# Side-chain substitutions in a nanobody modelled against an actinomycete carrier domain

## The starting design

The starting design was a 115-residue nanobody (VHH) that sat with all three CDR loops against a largely helical face of its target, a carrier domain-containing protein from Actinomycetes. All structures and outcomes described here were computed, and no affinity measurement supports them.

Target sequence, possibly one domain of the protein: MTEDDYATALVRYVGGELLPGDARDGLTDTTPLMESGLLDSLRVALLLTHIRDEFGLYVSPAKIDAHHFRDIRTIAAMLHGLALENETQGEPA

Starting nanobody: QLQLVESGGGLVQAGGSMRLSCAASRNIFYYEMGWHRQAPGKQRELVAKIEISRTDYADSVKGRFTISRDNTKNTVYLQMNSLKVEDTAVYYCAARKFNRREYYWGQGTQVTVSS

The two are predicted to dock like this:
């Protein structure tokens, strides 16, 4: 999976399943998520569960902050990096 | 369990075209989908794979084969153009969830290219 693939999948999930209808209009991979309040603590938890279930990736608690979850592009870059790390270190638990 | 059913195989003359389909029993959006083939006496080889939008092809089929997916129909396609006798094989649809190792396999469809 490329970074763009993660971004495409996350726009689909966040827009289609996570956000309410009027908030999904105009959603892009650079839409501010944390600053705007679109990602609250519940939605971050749902998003982390989705990432684990569908991508098999574990996001460390140390990375769960407003910087790493600023927008979908930033999240996608982080996930791509985690997937590359797992390839070089074997599959983590 | 994810079930895969291939269709569209058969007999075709060299230089011809054929389209294979793979119907999945579940939503395939979060799966890497692919086509593999096995000729008599040879090992099964990857032909093409598709993730969200990224595609990869075996060198032997680049420019001739195109993989695509229709997520609304949970179906993956392999368009095969400029077919050669060497393309004769059983073609298998394959799926795995992203960043996982386990494959789900279809039962295969025979493609025979005659000269």
């Amino acid at each position: 999976m490329t970074e763009d693939d993660y971004a495409t999948a996350l726009v689909r999930y966040v827009g289609g399943e996570l956000l309410p209808g009027d908030a999904r209009d105009g959603l892009t991979d650079t839409t501010p998520l944390m600053e705007s309040g679109l990602l609250d603590s519940l939605r971050v938890a749902l998003l982390l569960t989705h990432i684990r279930d569908e991508f098999g990736l574990y996001v460390s608690p140390a990375k769960i902050d407003a910087h790493h979850f600023r927008d979908i592009r930033t999240i996608a870059a982080m996930l791509h990096g985690l997937a590359l790390e797992n390839e070089t270190q074997g599959e983590p638990a | 369990q994810l079930q895969l059913v291939e269709s569209g195989g058969g007999l075709v003359q060299a230089g011809g075209s054929m389209r294979l389909s793979c119907a999945a029993s579940r939503n395939i959006f979060y799966y890497e989908m692919g086509w593999h083939r096995q000729a008599p006496g040879k090992q099964r080889e990857l032909v093409a794979k598709i993730e969200i939008s990224r595609t990869d092809y075996a060198d032997s089929v680049k420019g001739r084969f195109t993989i695509s997916r229709d997520n609304t129909k949970n179906t993956v396609y392999l368009q095969m153009n400029s077919l050669k006798v060497e393309d004769t094989a059983v073609y298998y649809c394959a799926a795995r969830k992203f960043n996982r190792r386990e494959y789900y396999w279809g039962q295969g469809t025979q493609v025979t290219v005659s000269s």

Residues are numbered sequentially along each chain, without an antibody numbering scheme. In CDR1, Phe29 lay against target Ala9 and Arg12, while Tyr30 nestled among target His50, Glu54 and Phe55. CDR2 met the target's N-terminal region through Glu51, Ile52 and Ser53. In CDR3, Phe98 spanned target Met1 and Phe55, and Lys97, Asn99 and Arg100 made polar contacts, mostly with target residues 53 to 55.

Each candidate was made from the best design so far, called the reference, and compared with it.

## CDR2 and CDR3 around target Asp5 and Phe55

The first candidate combined Ser53 to Glu with Arg101 to Lys. Ser53 had hydrogen-bonded to target Asp5 through both backbone and side chain, whereas Arg101 had no persistent contact. The pair was computed to be favorable and became the reference. Glu53 rested on target Thr8 and Lys101 on target Glu91. Binder Arg54 gained a salt bridge to target Asp5, while binder Arg100 lost its hydrogen bond to the backbone of target Asp53. The new contacts may have outweighed the lost bonds, but neither substitution could be credited alone.

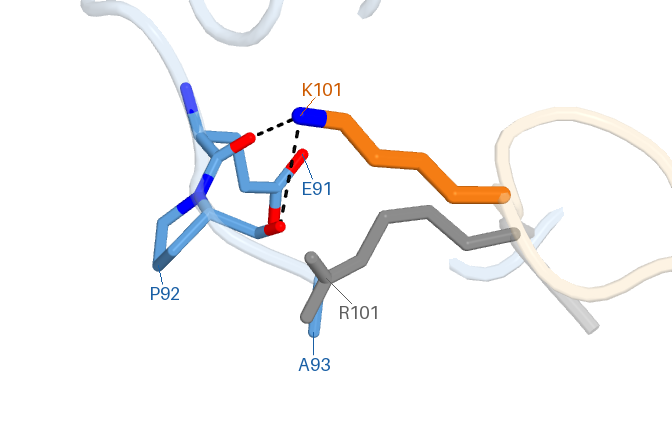
Arg101 to Lys, with the old side chain in gray, the new one in orange, and target Glu91, Pro92 and Ala93 in blue. In every panel, a dashed line is a polar contact in that particular model; only those that persist from model to model count as bonds in the text.

Glu53 to Arg was paired with Phe98 to Ile. The glutamate had touched target Thr8, and the phenylalanine target Met1 and Phe55. This candidate was computed to be strongly unfavorable, and it could not be placed reliably on the target. Isoleucine may have covered the two hydrophobic residues less well than a flat ring, although the charge reversal could also have contributed.

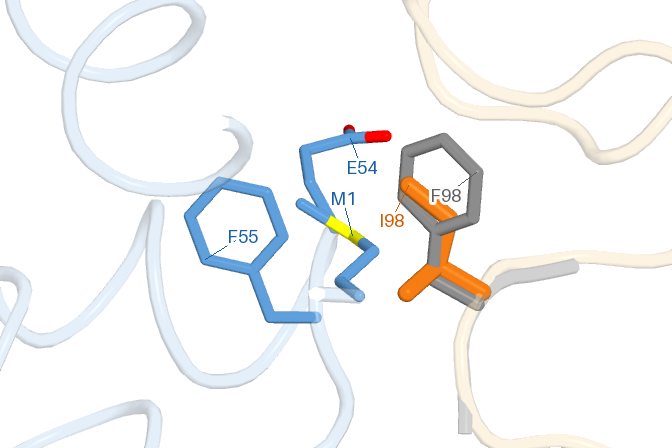
Phe98 to Ile beside target Met1, Glu54 and Phe55.

Another candidate carried Glu51 to Leu and Asn99 to His. Glu51 had sat near the like-charged target Asp5, and Asn99 had hydrogen-bonded to target Tyr6 and the backbone of target Phe55. The result was computed to be highly unfavorable, with no dependable binding mode. Any relief of charge repulsion was perhaps outweighed by a poor fit of the leucine or of the bulkier histidine.

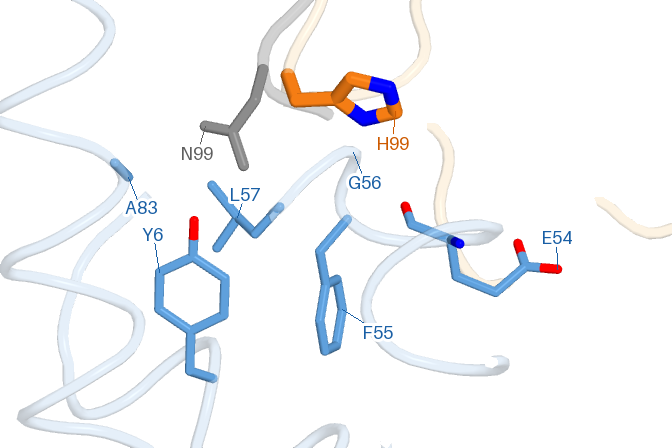
Asn99 to His among target Tyr6, Phe55, Leu57 and Ala83.

## Polar contacts with the target's acidic patches

Tyr30 to Asn came together with Lys97 to Arg. Tyr30 had hydrogen-bonded to target His50 and packed against it, as well as target Glu54 and Phe55. Lys97 had lain along target Glu54, forming a salt bridge with it and a hydrogen bond to the backbone of target Asp53. The combination was computed to be strongly unfavorable and left the pose uncertain. Because both replacements could still donate hydrogen bonds and the charge was preserved, size and geometry probably mattered at one or both sites.

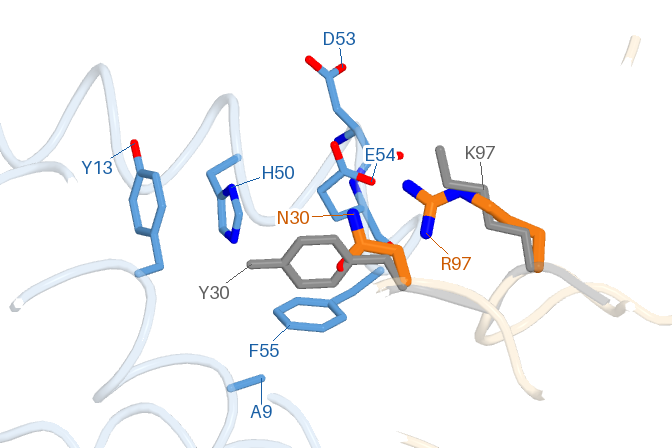
Tyr30 to Asn and Lys97 to Arg, overlaid on the reference pose near target His50, Asp53, Glu54 and Phe55.

Arg54 to Leu and Arg100 to Lys replaced two binder arginines. The first had formed the salt bridge to target Asp5, and the second had only grazed target Arg52, Asp53, Phe55 and Gly56. Together the substitutions were computed to be very unfavorable, and no convincing complex emerged. Loss of the salt bridge seemed the likelier cause, though it was not isolated.

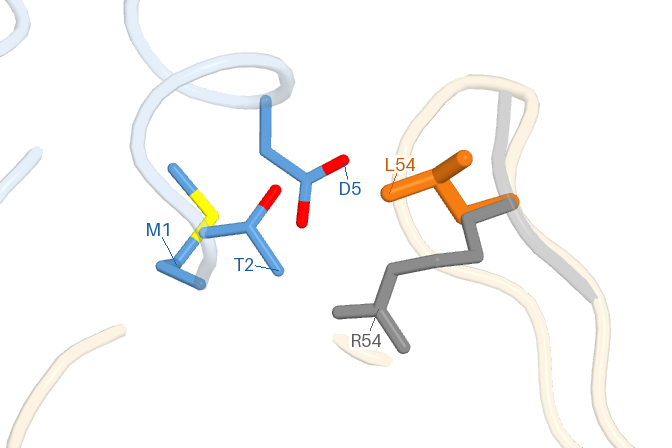
Arg54 to Leu, overlaid on the reference pose near target Met1, Thr2 and Asp5.

Lys97 to Ala, made alone, shortened the side chain that had engaged target Glu54 and the backbone of target Asp53. It was computed to be strongly unfavorable, leaving the nanobody without a well-defined position. A methyl group offers neither the charge nor the reach of lysine, which suggested that these contacts helped anchor CDR3.

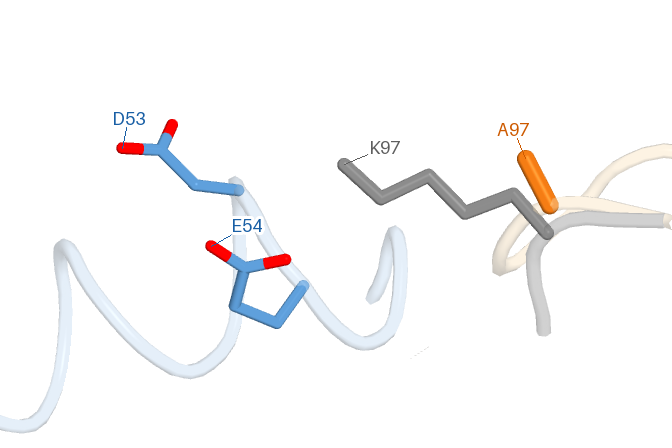
Lys97 to Ala, overlaid on the reference pose beside target Asp53 and Glu54.

Tyr30 to Lys exchanged the ring lying against target His50, Glu54 and Phe55 for a flexible, positive side chain. The substitution was computed to be highly unfavorable and yielded no trustworthy pose. A charge complementary to target Glu54 apparently could not replace the broad surface and precisely held hydroxyl of tyrosine, a reading consistent with the earlier asparagine candidate.

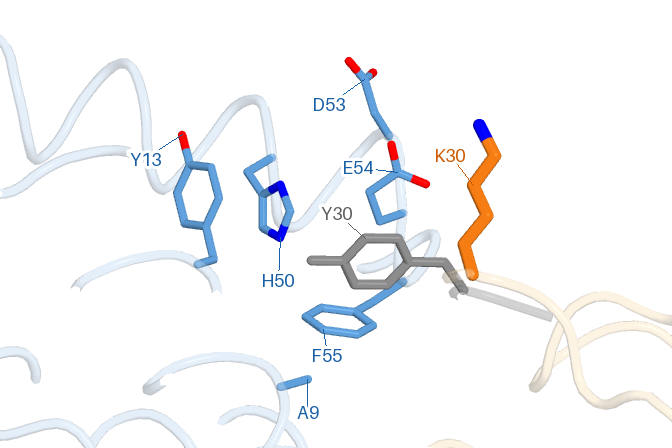
Tyr30 to Lys, overlaid on the reference pose near target Tyr13, His50, Glu54 and Phe55.

## CDR1, CDR2 and the target's first helix

Phe29 to Ser placed a small polar residue where a ring had covered target Ala9 and Arg12. It was computed to be unfavorable by a wide margin. Ser29 made no lasting contact. Binder Tyr30 picked up target Ala9 but lost its hydrogen bond to target His50, and binder Lys97 no longer packed against target Glu54. The ring may therefore have steadied the interface beyond its own contacts.

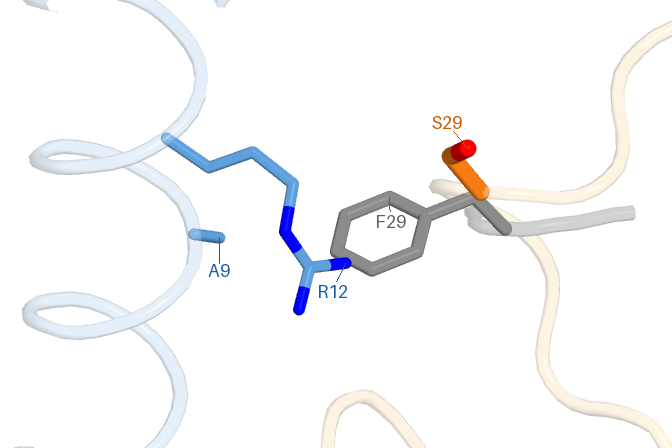
Phe29 to Ser opposite target Ala9 and Arg12.

Asp56 to Ser altered a CDR2 residue that had no consistent contact with the target. This substitution was computed to be favorable and was carried forward. Ser56 made no steady contact either, so the contacts did not explain the gain. Removing a negative charge from a binder facing an acidic target was one possible contribution.

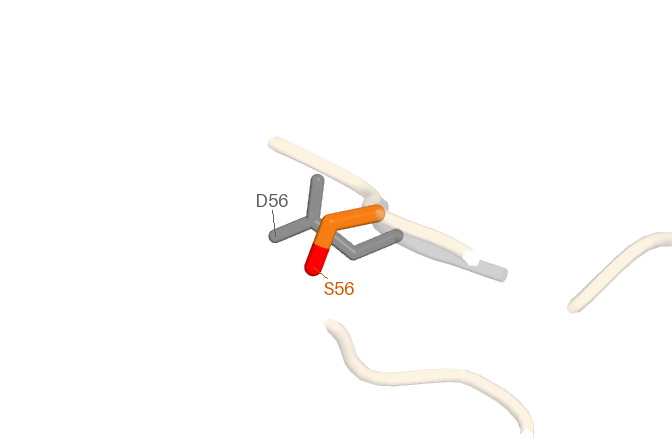
Asp56 to Ser, with no target residue close enough to be drawn.

Ile52 to Leu moved the branch point of a side chain that, in the new reference, touched target Met1, Asp5, Thr8 and Ala9. The change was computed to be strongly unfavorable. Leu52 retained only target Asp5, binder Glu51 lost a hydrogen bond to the backbone of target Met1, and binder Glu53 came away from target Thr8. With size and hydrophobicity nearly unchanged, the β-branched shape of isoleucine probably helped seat the loop.

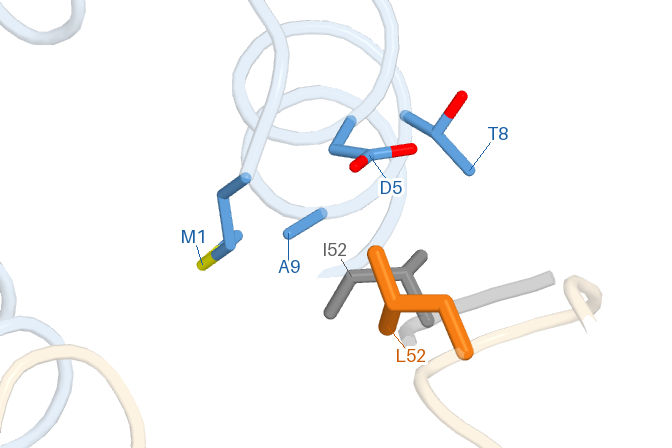
Ile52 to Leu against target Met1, Asp5, Thr8 and Ala9.

Ile52 to Leu was then combined with Glu53 to Asp, changing both the isoleucine on that N-terminal patch and its neighbor on target Thr8. The candidate was computed to be very unfavorable. Leu52 again touched only target Asp5, binder Asp53 had no stable partner, and the bond from binder Glu51 to target Met1 disappeared. The shorter acid evidently did not compensate for the leucine.

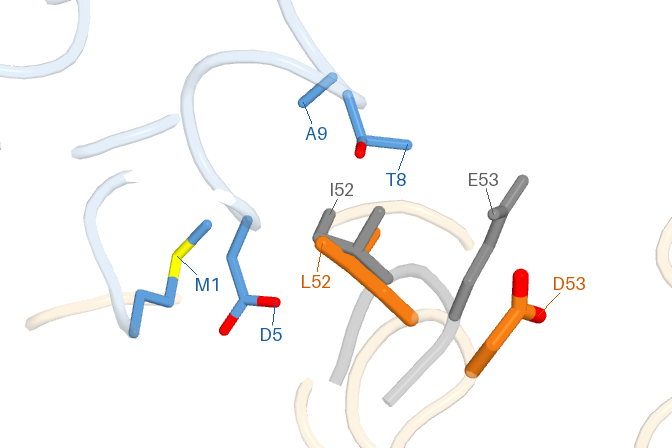
Ile52 to Leu and Glu53 to Asp near target Met1, Asp5, Thr8 and Ala9.

Phe29 to Trp accompanied Arg54 to Asn. In this reference, Phe29 rested on target Arg12, and Arg54 both packed against target Asp5 and formed a salt bridge with it. The pair was computed to be highly unfavorable, and its placement was unresolved. The indole may have been too large, or the missing charge may have been enough, since the earlier candidate lacking Arg54 had fared similarly.

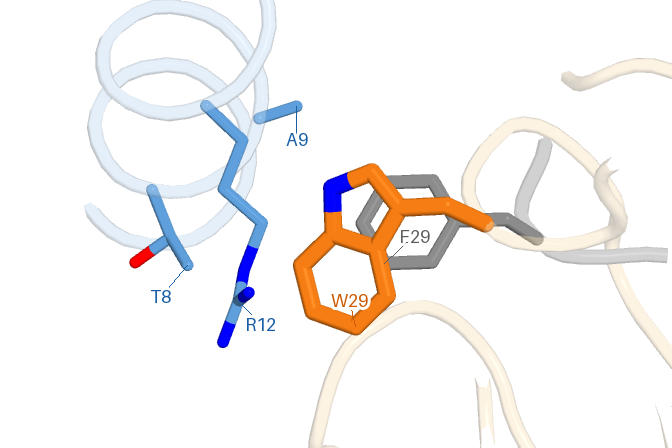
Phe29 to Trp beside target Thr8, Ala9 and Arg12.

## CDR3 along target residues 52 to 57

Arg100 to Tyr replaced a residue that had brushed target Arg52, Asp53, Phe55 and Gly56. It was computed to be unfavorable. Tyr100 did settle against target Gly56, showing that an added contact need not improve a design. Arginine's positive charge may have been better suited to the neighborhood of target Asp53.

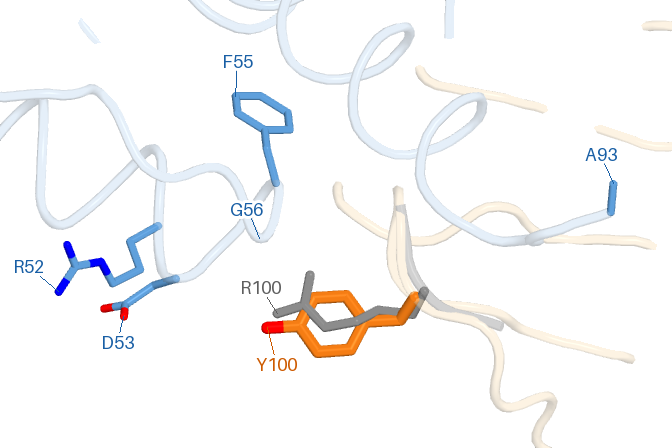
Arg100 to Tyr near target Arg52, Asp53, Phe55 and Gly56.

Glu51 to Arg was tested with Lys97 to Gly. Glu51 had hydrogen-bonded to the backbone of target Met1, close to target Asp5, while Lys97 had held target Asp53 and Glu54. The outcome was computed to be strongly unfavorable, without a credible docked arrangement. Given the alanine result at position 97, loss of the lysine could have accounted for this, leaving the effect of Arg51 unknown.

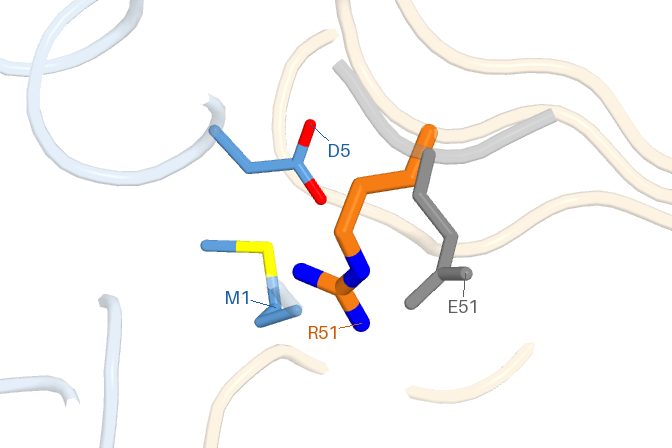
Glu51 to Arg, overlaid on the reference pose beside target Met1 and Asp5.

Asn99 to Met put a longer, nonpolar side chain in place of the amide that had linked target Tyr6 and the backbone of target Phe55. It was computed to be very unfavorable, and no reliable pose was obtained. The methionine side chain cannot donate hydrogen bonds. Together with the histidine candidate, this pointed to a site that needed both polarity and a compact shape.

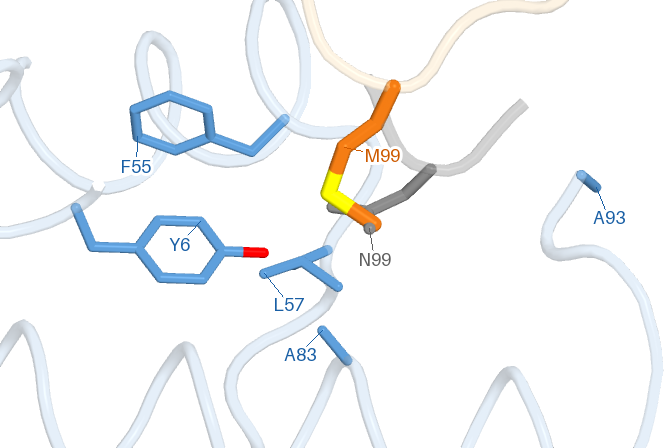
Asn99 to Met among target Tyr6, Phe55, Leu57 and Ala83.

## Packing from target Met1 to Arg12

Phe29 to Tyr was combined with Glu51 to Val. Phe29 had contacted target Arg12, and Glu51 had bonded to the backbone of target Met1 while lying near the negative charge of target Asp5. The candidate was computed to be favorable and became the reference. Tyr29 covered both target Ala9 and Arg12, Val51 only skimmed target Met1 and Asp5, and binder Ile52 gave up its contacts with target Met1 and Ala9. Reduced repulsion, broader aromatic packing or both may have outweighed the losses.

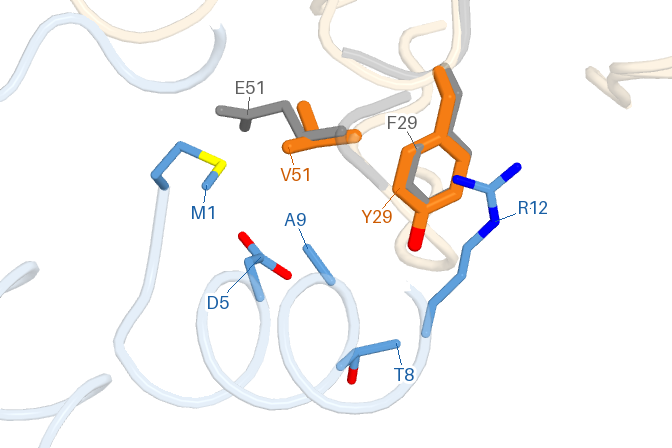
Phe29 to Tyr and Glu51 to Val along target Met1, Asp5, Thr8, Ala9 and Arg12.

Val51 to Ile and Phe98 to Tyr each enlarged a side chain slightly. Val51 had been in light contact with target Met1 and Asp5, and Phe98 had lain against target Met1 and Phe55. The pair was computed to be strongly unfavorable, with no settled binding mode. A hydroxyl may have been poorly tolerated in that hydrophobic contact, although crowding by Ile51 could not be excluded.

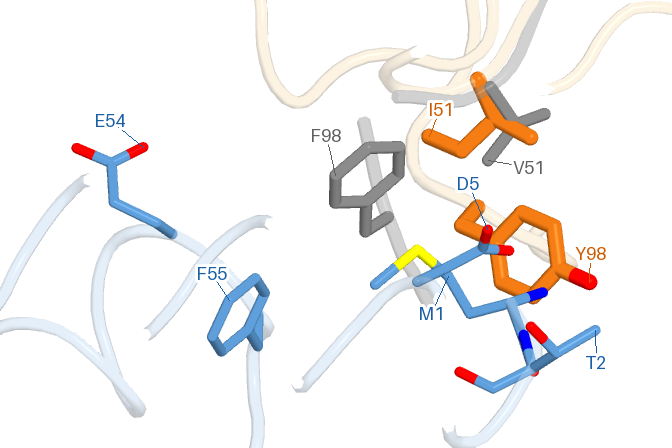
Phe98 to Tyr and Val51 to Ile, overlaid on the reference pose near target Met1, Asp5 and Phe55.

Ile52 to Leu was revisited in the reference carrying Tyr29 and Val51, where the isoleucine touched target Asp5 and Thr8. It was computed to be unfavorable, though less severely than before. Leu52 kept both contacts and added target Ala9, but binder Glu53 again lost target Thr8. That contact was absent from every Leu52 candidate, suggesting that leucine disturbed its neighbor even when it packed well itself.

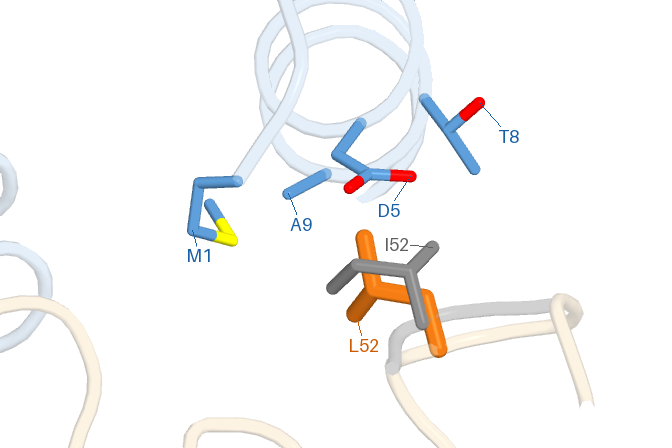
Ile52 to Leu with target Met1, Asp5, Thr8 and Ala9.

## The whole interface

The best design of the series carried Phe29 to Tyr, Glu51 to Val, Ser53 to Glu, Asp56 to Ser and Arg101 to Lys. It was computed to be far more favorable than the start, and its interface was predicted with confidence. In this model, binder Arg100 again hydrogen-bonded to the backbone of target Asp53, while Lys101 was no longer among the interface residues.

Final nanobody: QLQLVESGGGLVQAGGSMRLSCAASRNIYYYEMGWHRQAPGKQRELVAKIVIERTSYADSVKGRFTISRDNTKNTVYLQMNSLKVEDTAVYYCAARKFNRKEYYWGQGTQVTVSS

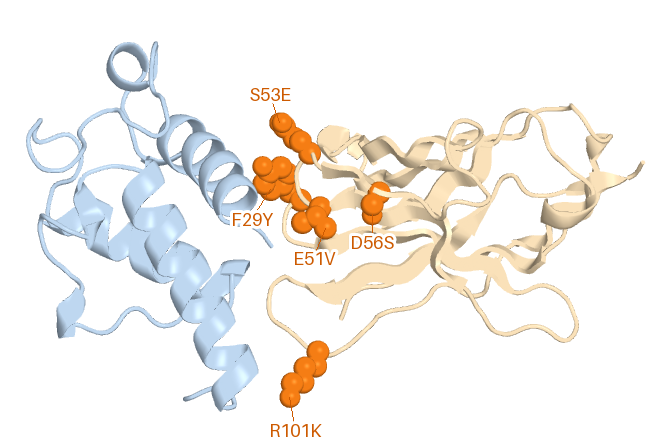
The whole final complex, with the target in pale blue, the binder in pale orange and the side chains that differ from the start as orange spheres.

The predictions favored a binder that engaged this target with all three loops. In CDR1, they favored a single aromatic ring at position 29 over target Ala9 and Arg12, and tyrosine at position 30 against target His50, Glu54 and Phe55. In CDR2, the preferred set was isoleucine at 52 on the first helix, glutamate at 53 on target Thr8 and arginine at 54 paired with target Asp5, with small neutral residues at 51 and 56. In CDR3, it was lysine at 97 for target Asp53 and Glu54, phenylalanine at 98 for target Met1 and Phe55, asparagine at 99 for target Tyr6 and the nearby backbone, and arginine at 100.

Single substitutions gave the clearest warnings: the predictions disfavored removing the ring at binder position 29 or 30, the positive side chain at 97 or 100, or the amide at 99, as well as exchanging isoleucine for leucine at 52. The preferences at 51, 53, 54 and 98, and for tyrosine over phenylalanine or tryptophan at 29, rested on paired substitutions and were less certain. Overall, the models favored positive side chains facing the target's acids and closely fitted rings and branches between them, where even a chemically similar replacement could be costly.